# Minibinder mutations against a JAB domain-containing protein

This site on a JAB domain-containing protein presents nonpolar helical surfaces bordered by charged, mostly acidic side chains. A binder has to cover the nonpolar patch while leaving those charges paired or in contact with water.

Target sequence: MEDMNNHALRDYPLEACGVILKDFTYEPCKNLSNYPKETFILDPAVFIKYDEQIWGIFHSHPGSDQPIPSQDDKVSAAFQEYKFLVGFNMKFFIYWMDEKVDALKFEPFEERHCIVNN

Starting minibinder, 89 residues: SELRKIIRLRKEIMRAAKTPDEKLVAAEIMNLLILVFQGRSKYKKTLLEKIKGYKTKNKKLKKLLKELYESVKKTPNLKLTPEFFGENN

Computed backbone of the complex, before any changes:
């Protein structure tokens, strides 16, 4: 959690992004977006580099007091089998597509979410 | 229903891609699909051209890409709305 928060503060006011591996270590990535204050894009090569090791994807909402996922974030999550974290200033929300109920879930992030059986 | 089929096909394509080249193309297609489903419809043509132009010996991936191409091509409105996620307008 501190690694993601430190990355978000370092890249402020740009959206920080990175991957969370299955051992729950954080790997910061470059934001390749042409509009990095408002969006993020991971390099497609990141998915090759880490491959099956990826548990989730983090991005920041710089300066947000309540970093909930946007509509664009929800669309991105619908296409992927990862967990997604969005955060700023030690406030984090987790979101994912729950295929059993065919709906996107999001809630405040808690340690109970850190499971690898997916 | 066609939108949910496209989402499933995208996930199946990621699982079917084995070589680094296949995985890179699958990730590039994922990025284009996300842009189109976010409402950036100008990327639909680029998406269709990317799918059609990729040649692979991976039979499972080739079949999935063909299905994806047809589903995207026949669907006039690909934008996901809050209603798709179970949210009231």
């Amino acid at each position: 959690m501190e690694d993601m928060n430190n990355h978000a503060l370092r890249d402020y006011p740009l959206e920080a992004c990175g991957v969370i591996l299955k051992d729950f270590t954080y790997e910061p990535c470059k934001n390749l977006s042409n509009y990095p204050k408002e969006t993020f894009i991971l390099d497609p090569a990141v998915f090759i580099k880490y491959d099956e090791q990826i548990w989730g994807i983090f991005h920041s909402h710089p300066g947000s007091d309540q970093p909930i996922p946007s509509q664009d974030d929800k669309v991105s999550a619908a296409f992927q089998e990862y967990k997604f974290l969005v955060g700023f200033n030690m406030k984090f929300f987790i979101y994912w597509m729950d295929e059993k109920v065919d709906a996107l879930k999001f809630e405040p992030f808690e340690e109970r979410h850190c499971i690898v059986n997916n | 229903s066609e939108l949910r089929k496209i989402i499933r096909l995208r996930k199946e394509i990621m699982r079917a891609a084995k070589t680094p080249d296949e995985k890179l193309v699958a990730a590039e297609i994922m990025n284009l699909l996300i842009l189109v489903f976010q409402g950036r419809s100008k990327y639909k043509k680029t998406l269709l051209e990317k799918i059609k132009g990729y040649k692979t010996k991976n039979k499972k991936l080739k079949k999935l890409l063909k299905e994806l191409y047809e589903s995207v091509k026949k669907t006039p409105n690909l934008k996901l709305t809050p209603e798709f996620f179970g949210e009231n307008n």

All structures and changes in binding here come from computation, not measurement. Each step makes one mutation in the working design, the best binder so far, and is compared with it.

## 1. K42->E

Binder K42, in helix 3, has no steady contact with the target. Set against the working design, the K42->E variant is predicted to be a roughly equivalent binder. The glutamate makes no steady contact either. Binder R40 loses its salt bridge to target D72, apparently at little cost. The mutation is not kept.

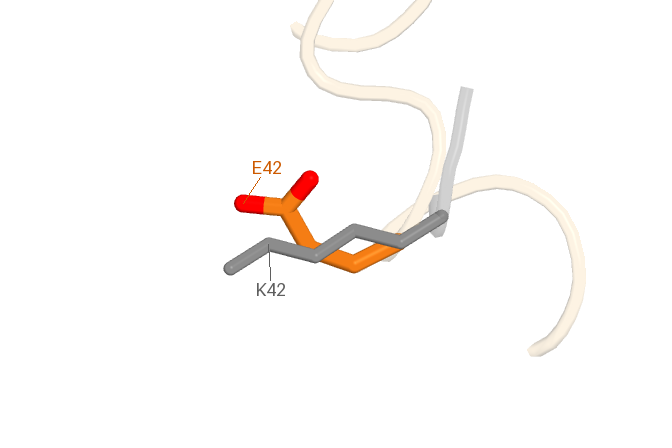
K42->E, with the old side chain gray and the new one orange; target residues, blue in other close-ups, are too distant to draw. Dashes in these pictures mark polar contacts in a single prediction; only those that persist from model to model count as bonds in the text.

## 2. L33->H

Binder L33, in helix 2, rests against target F79. In the prediction, L33->H looks like a worse binder than the working design. Histidine still reaches that phenylalanine, but a flat, polar ring probably fits there less well than a branched hydrocarbon. Leucine stays.

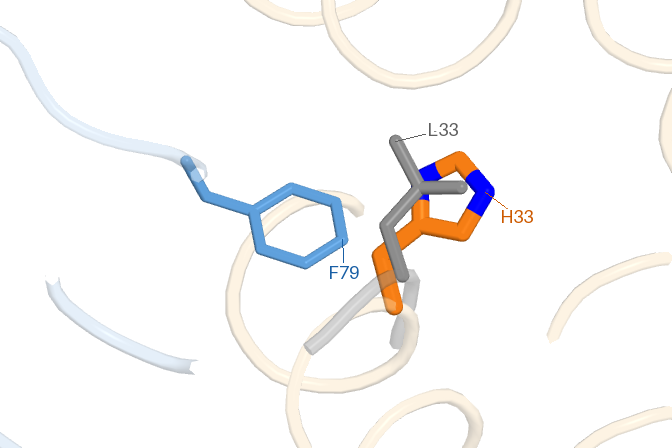
L33->H beside target F79.

## 3. L80->F

Binder loop residue L80 touches target V75 and hydrogen-bonds through its backbone to target Q71. Predicted affinity for the L80->F variant goes down. The ring contacts target V75 and A78, but the hydrogen bond disappears and binder P82 loses touch with target Q71. The extra bulk may displace the loop, and the mutation is dropped.

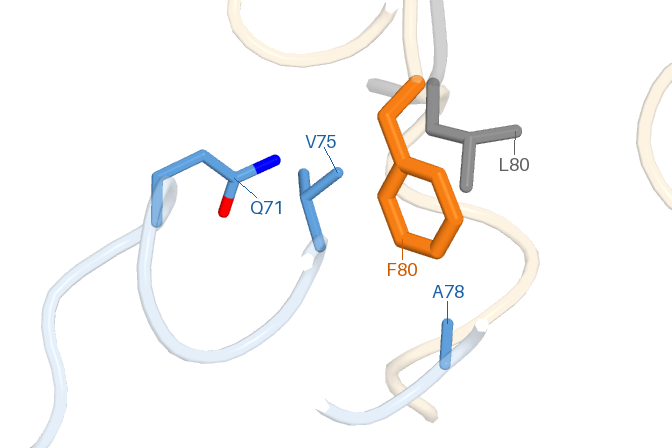
L80->F with target Q71, V75 and A78.

## 4. L24->K

Binder L24, in helix 2, covers target P44 and I48. Once L24->K is introduced, the design becomes a weaker binder in the model. Lysine only grazes target I48, and binder K23 also loses contact with that residue. A charged, flexible chain is probably poor cover for this nonpolar patch. Leucine is retained.

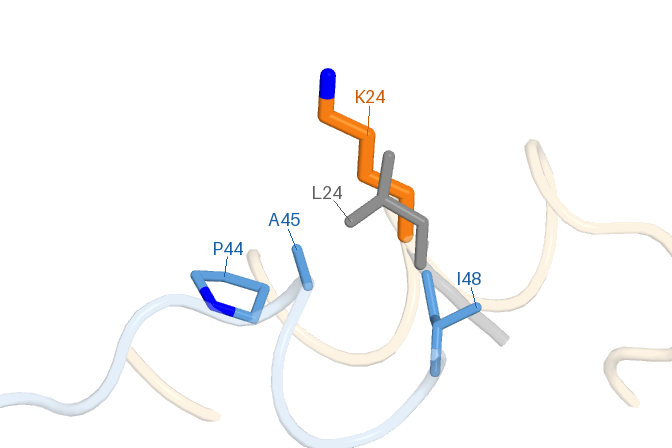
L24->K with target P44, A45 and I48.

## 5. F85->M

Binder loop residue F85 nestles among target Q71, K74, V75, A78 and L104. F85->M seems to diminish predicted affinity.

Methionine still touches target K74, V75 and A78 and adds a backbone-to-backbone hydrogen bond with target L104. Among other shifts, binder L80 loses its bond to target Q71, and binder I7 leaves target A78. The broad ring likely fills this space and steadies its neighbours better than a slimmer chain, and it stays.

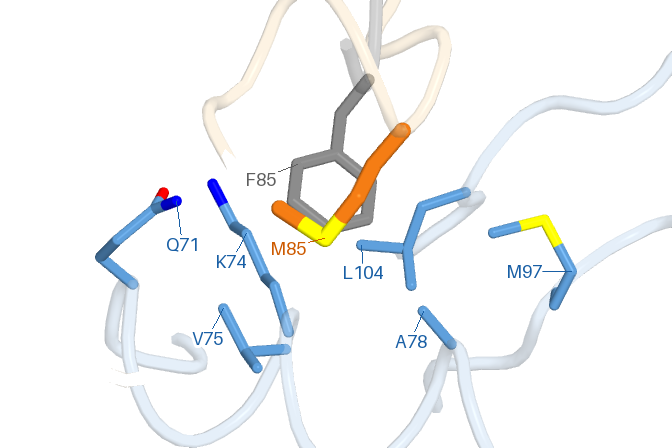
F85->M among target Q71, K74, V75, A78 and L104.

## 6. L33->Y

Tyrosine replaces binder L33, the leucine against target F79. If L33->Y is engineered into this binder, the target is expected to find it a far looser partner. Contact with target F79 persists, but binder I7 no longer meets target A78. As with histidine, a ring may be the wrong shape, and this longer one may disturb helix 1. It is discarded.

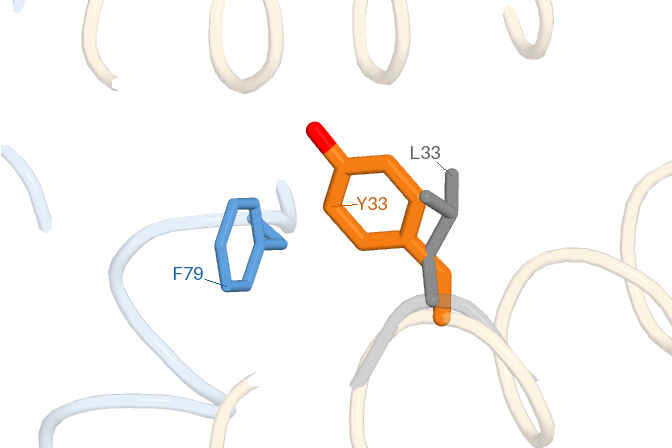
L33->Y next to target F79.

## 7. F85->V

Valine replaces binder F85, whose ring spans target Q71, K74, V75, A78 and L104. Set against the working design, F85->V is a much weaker predicted binder.

Valine lies against target V75 alone, though its backbone bonds to that of target L104. Binder L80 gains contact with target F79 as binder L33 loses it, and the binder I7 and L80 losses of step 5 recur. Valine presumably leaves even more space unfilled than methionine. Phenylalanine remains.

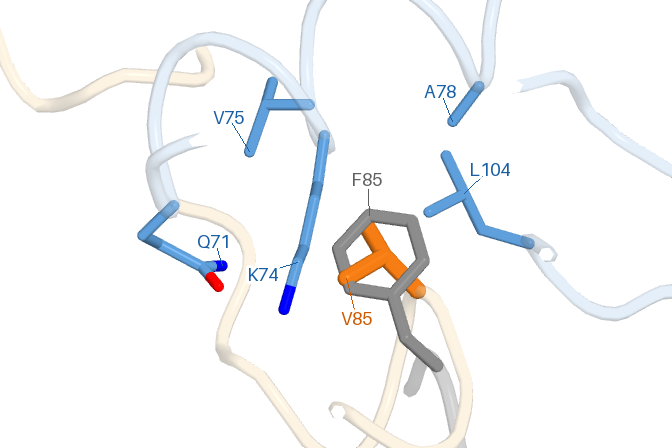
F85->V among target Q71, K74, V75, A78 and L104.

## 8. A27->V

Binder A27, in helix 2, faces and touches target P44 and F47. The modelled A27->V variant looks like a better binder than the working design. Valine keeps the same partners, although binder K23 loses contact with target I48. The added methyl groups probably fill spare room against the two nonpolar rings. The mutation joins the working design.

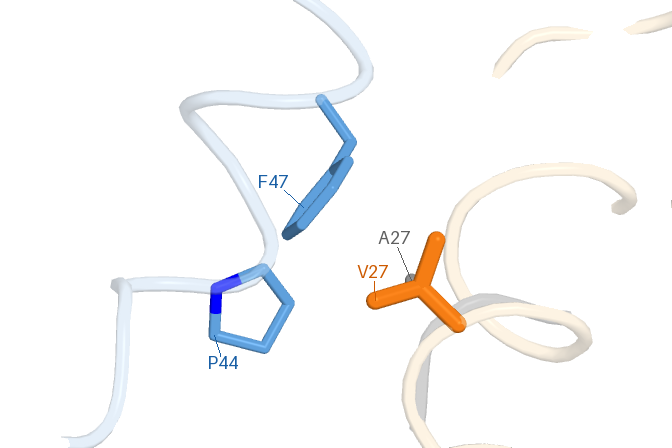
A27->V with target P44 and F47.

## 9. T75->E

Binder T75 sits in a loop, without lasting target contact. Predicted affinity for the T75->E variant falls. Glutamate finds no partner either, while binder K11 loses its contact with target F79 and the hydrogen bond it makes to the target A78 backbone in the working design. The effect may be indirect, as local contacts do not explain it. Threonine stays.

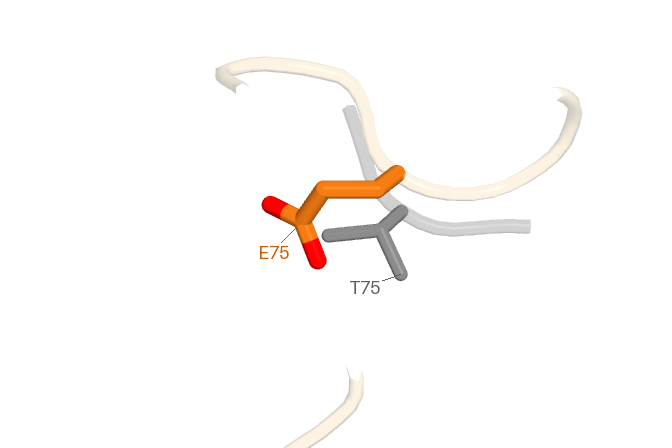
T75->E, with no target residue near enough to draw.

## 10. I34->W

Binder I34, in helix 2, fits against target S76 and F79. With I34->W introduced, the design is computed to become a far weaker binder. The variant cannot be placed reliably on the target, so its contacts are unknown. The large indole may simply not fit between the helices. It is not carried forward.

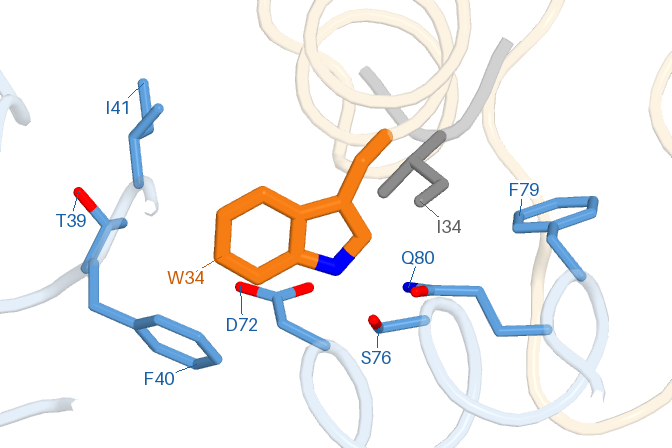
I34->W with nearby target residues, including S76, F79 and Q80.

## 11. K11->N

Binder K11, in helix 1, hydrogen-bonds to the target A78 backbone, lies along target F79 and E81, and forms a salt bridge with target E99. K11->N appears to diminish modelled affinity sharply. Asparagine keeps only the contact with target E81, probably because it lacks both the reach and the charge of lysine. Lysine is retained.

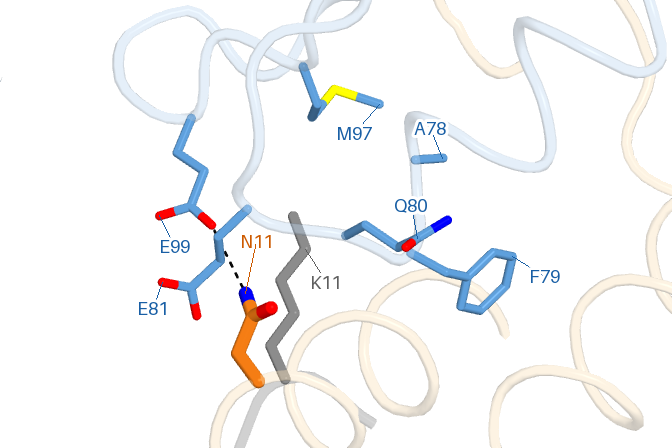
K11->N with target residues including A78, F79, E81 and E99.

## 12. L33->F

Phenylalanine takes the place of binder L33, which contacts target F79. With L33->F built in, the target is predicted to find the binder a looser partner. The ring still meets target F79, and binder R4 gains a hydrogen bond to the target D102 backbone. Since histidine, tyrosine and phenylalanine all fall short, shape is a likelier cause than polarity alone. Leucine stays.

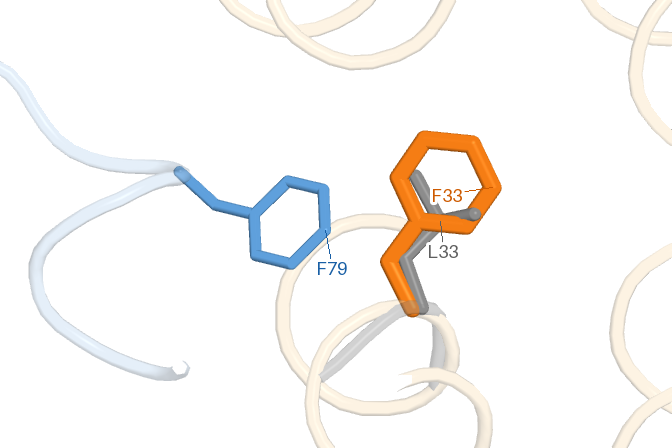
L33->F alongside target F79.

## 13. M14->R

Binder M14, in helix 1, makes no persistent target contact. Set against the working design, the M14->R variant is a stronger predicted binder. Arginine forms a salt bridge with target E81, suggesting that a long, positive side chain suits this acidic edge. The working design now carries A27->V and M14->R.

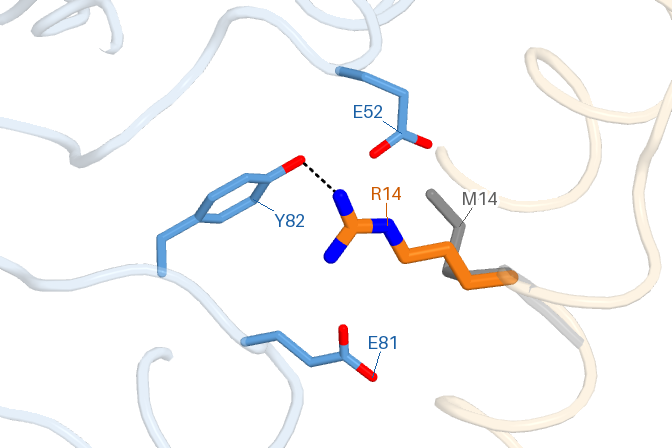
M14->R with target E52, E81 and Y82.

## 14. R10->A

Binder R10, in helix 1, leans on target F79. By prediction, R10->A looks like a better binder than the working design. Alanine still touches that ring. Binder E28 regains a starting contact with target P44, while binder R14 loses its salt bridge to target E81. A small, helix-favoring residue may sit more comfortably by the ring than a bulky charged one. The mutation is kept.

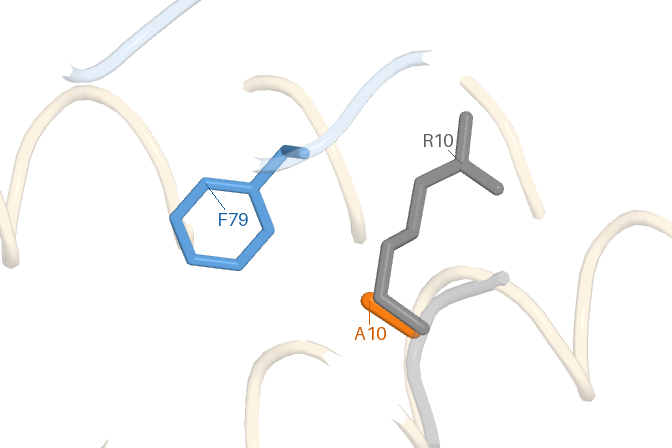
R10->A beside target F79.

## 15. F37->I

Binder F37, in helix 2, meets the ring of target F79. Predicted affinity for the F37->I variant drops steeply. Isoleucine touches target V75 and F79, and binder M30 also reaches target F79, but binder L80 loses its hydrogen bond to target Q71. The added contacts apparently cannot replace the aromatic pairing and that bond. Phenylalanine remains.

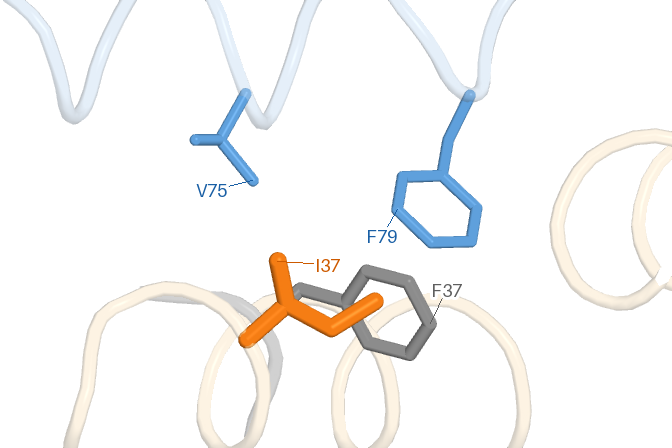
F37->I with target V75 and F79.

## 16. E87->Q

Binder loop residue E87 forms a salt bridge with target K74. Once E87->Q is introduced, modelled binding is neither appreciably tighter nor weaker. Glutamine holds no steady target contact, so the bridge probably contributes little, as is common for ion pairs exposed to water. The working design keeps glutamate.

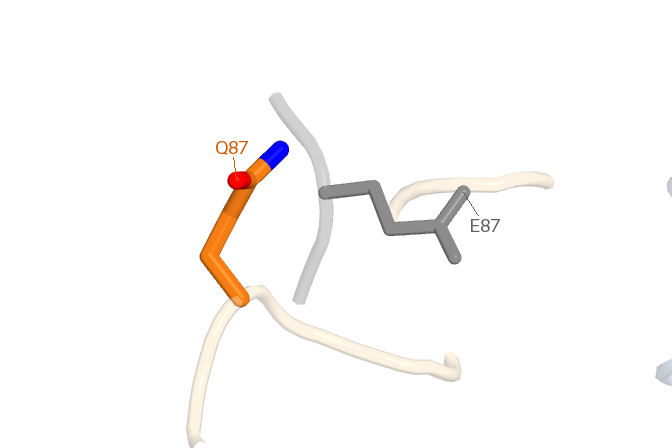
E87->Q, with the old binder overlaid on the new pose and no target residue close enough to draw.

## 17. I34->F

Phenylalanine replaces binder I34, which sits against target S76 and F79. I34->F seems to diminish computed affinity greatly. The ring keeps both partners and adds target Q80, while binder F85 leaves target A78 and gains a backbone hydrogen bond with target L104. Together with the tryptophan result, this suggests too little room for an aromatic ring. Isoleucine stays.

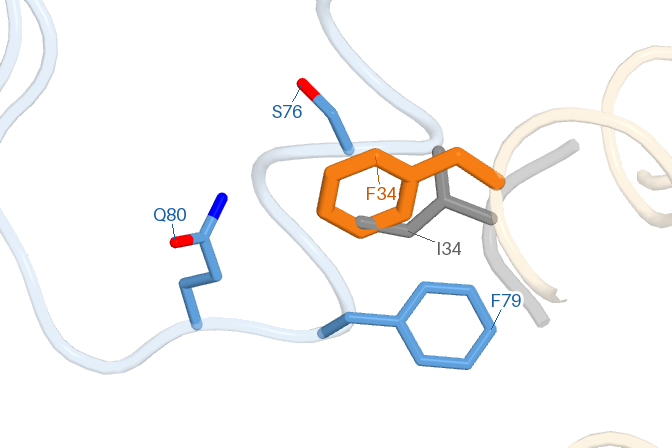
I34->F with target S76, F79 and Q80.

## The final design and what the target wants

The best design combines A27->V, M14->R and R10->A, and is predicted to bind far better than the start, with a confidently modelled interface.

Final sequence: SELRKIIRLAKEIRRAAKTPDEKLVAVEIMNLLILVFQGRSKYKKTLLEKIKGYKTKNKKLKKLLKELYESVKKTPNLKLTPEFFGENN

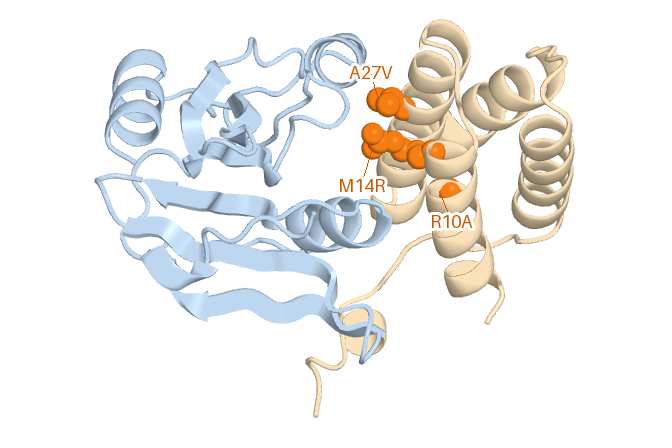
The final complex, with the target pale blue, the binder pale orange and the side chains changed from the start as orange spheres.

The predictions favor a closely fitted nonpolar surround for target F79: on the binder, a small A10, aliphatic L33 and I34, and aromatic F37. The target patch of P44, F47 and I48 is best covered by hydrophobic binder L24 and V27. In the binder loop, the favored residues are aromatic F85 and aliphatic L80, whose backbone bonds to target Q71.

At the acidic edge, the predictions favor long, positive binder residues, K11 and R14. Charge may be only part of the reason, because in the final model they hydrogen-bond to the target A78 backbone and target Y82, respectively, without salt bridges.

The predictions argue against rings at binder positions 33, 34 and 80, smaller side chains at 11, 37 and 85, lysine at 24 and glutamate at 75. Touching more target residues appears less useful here than fitting the available space.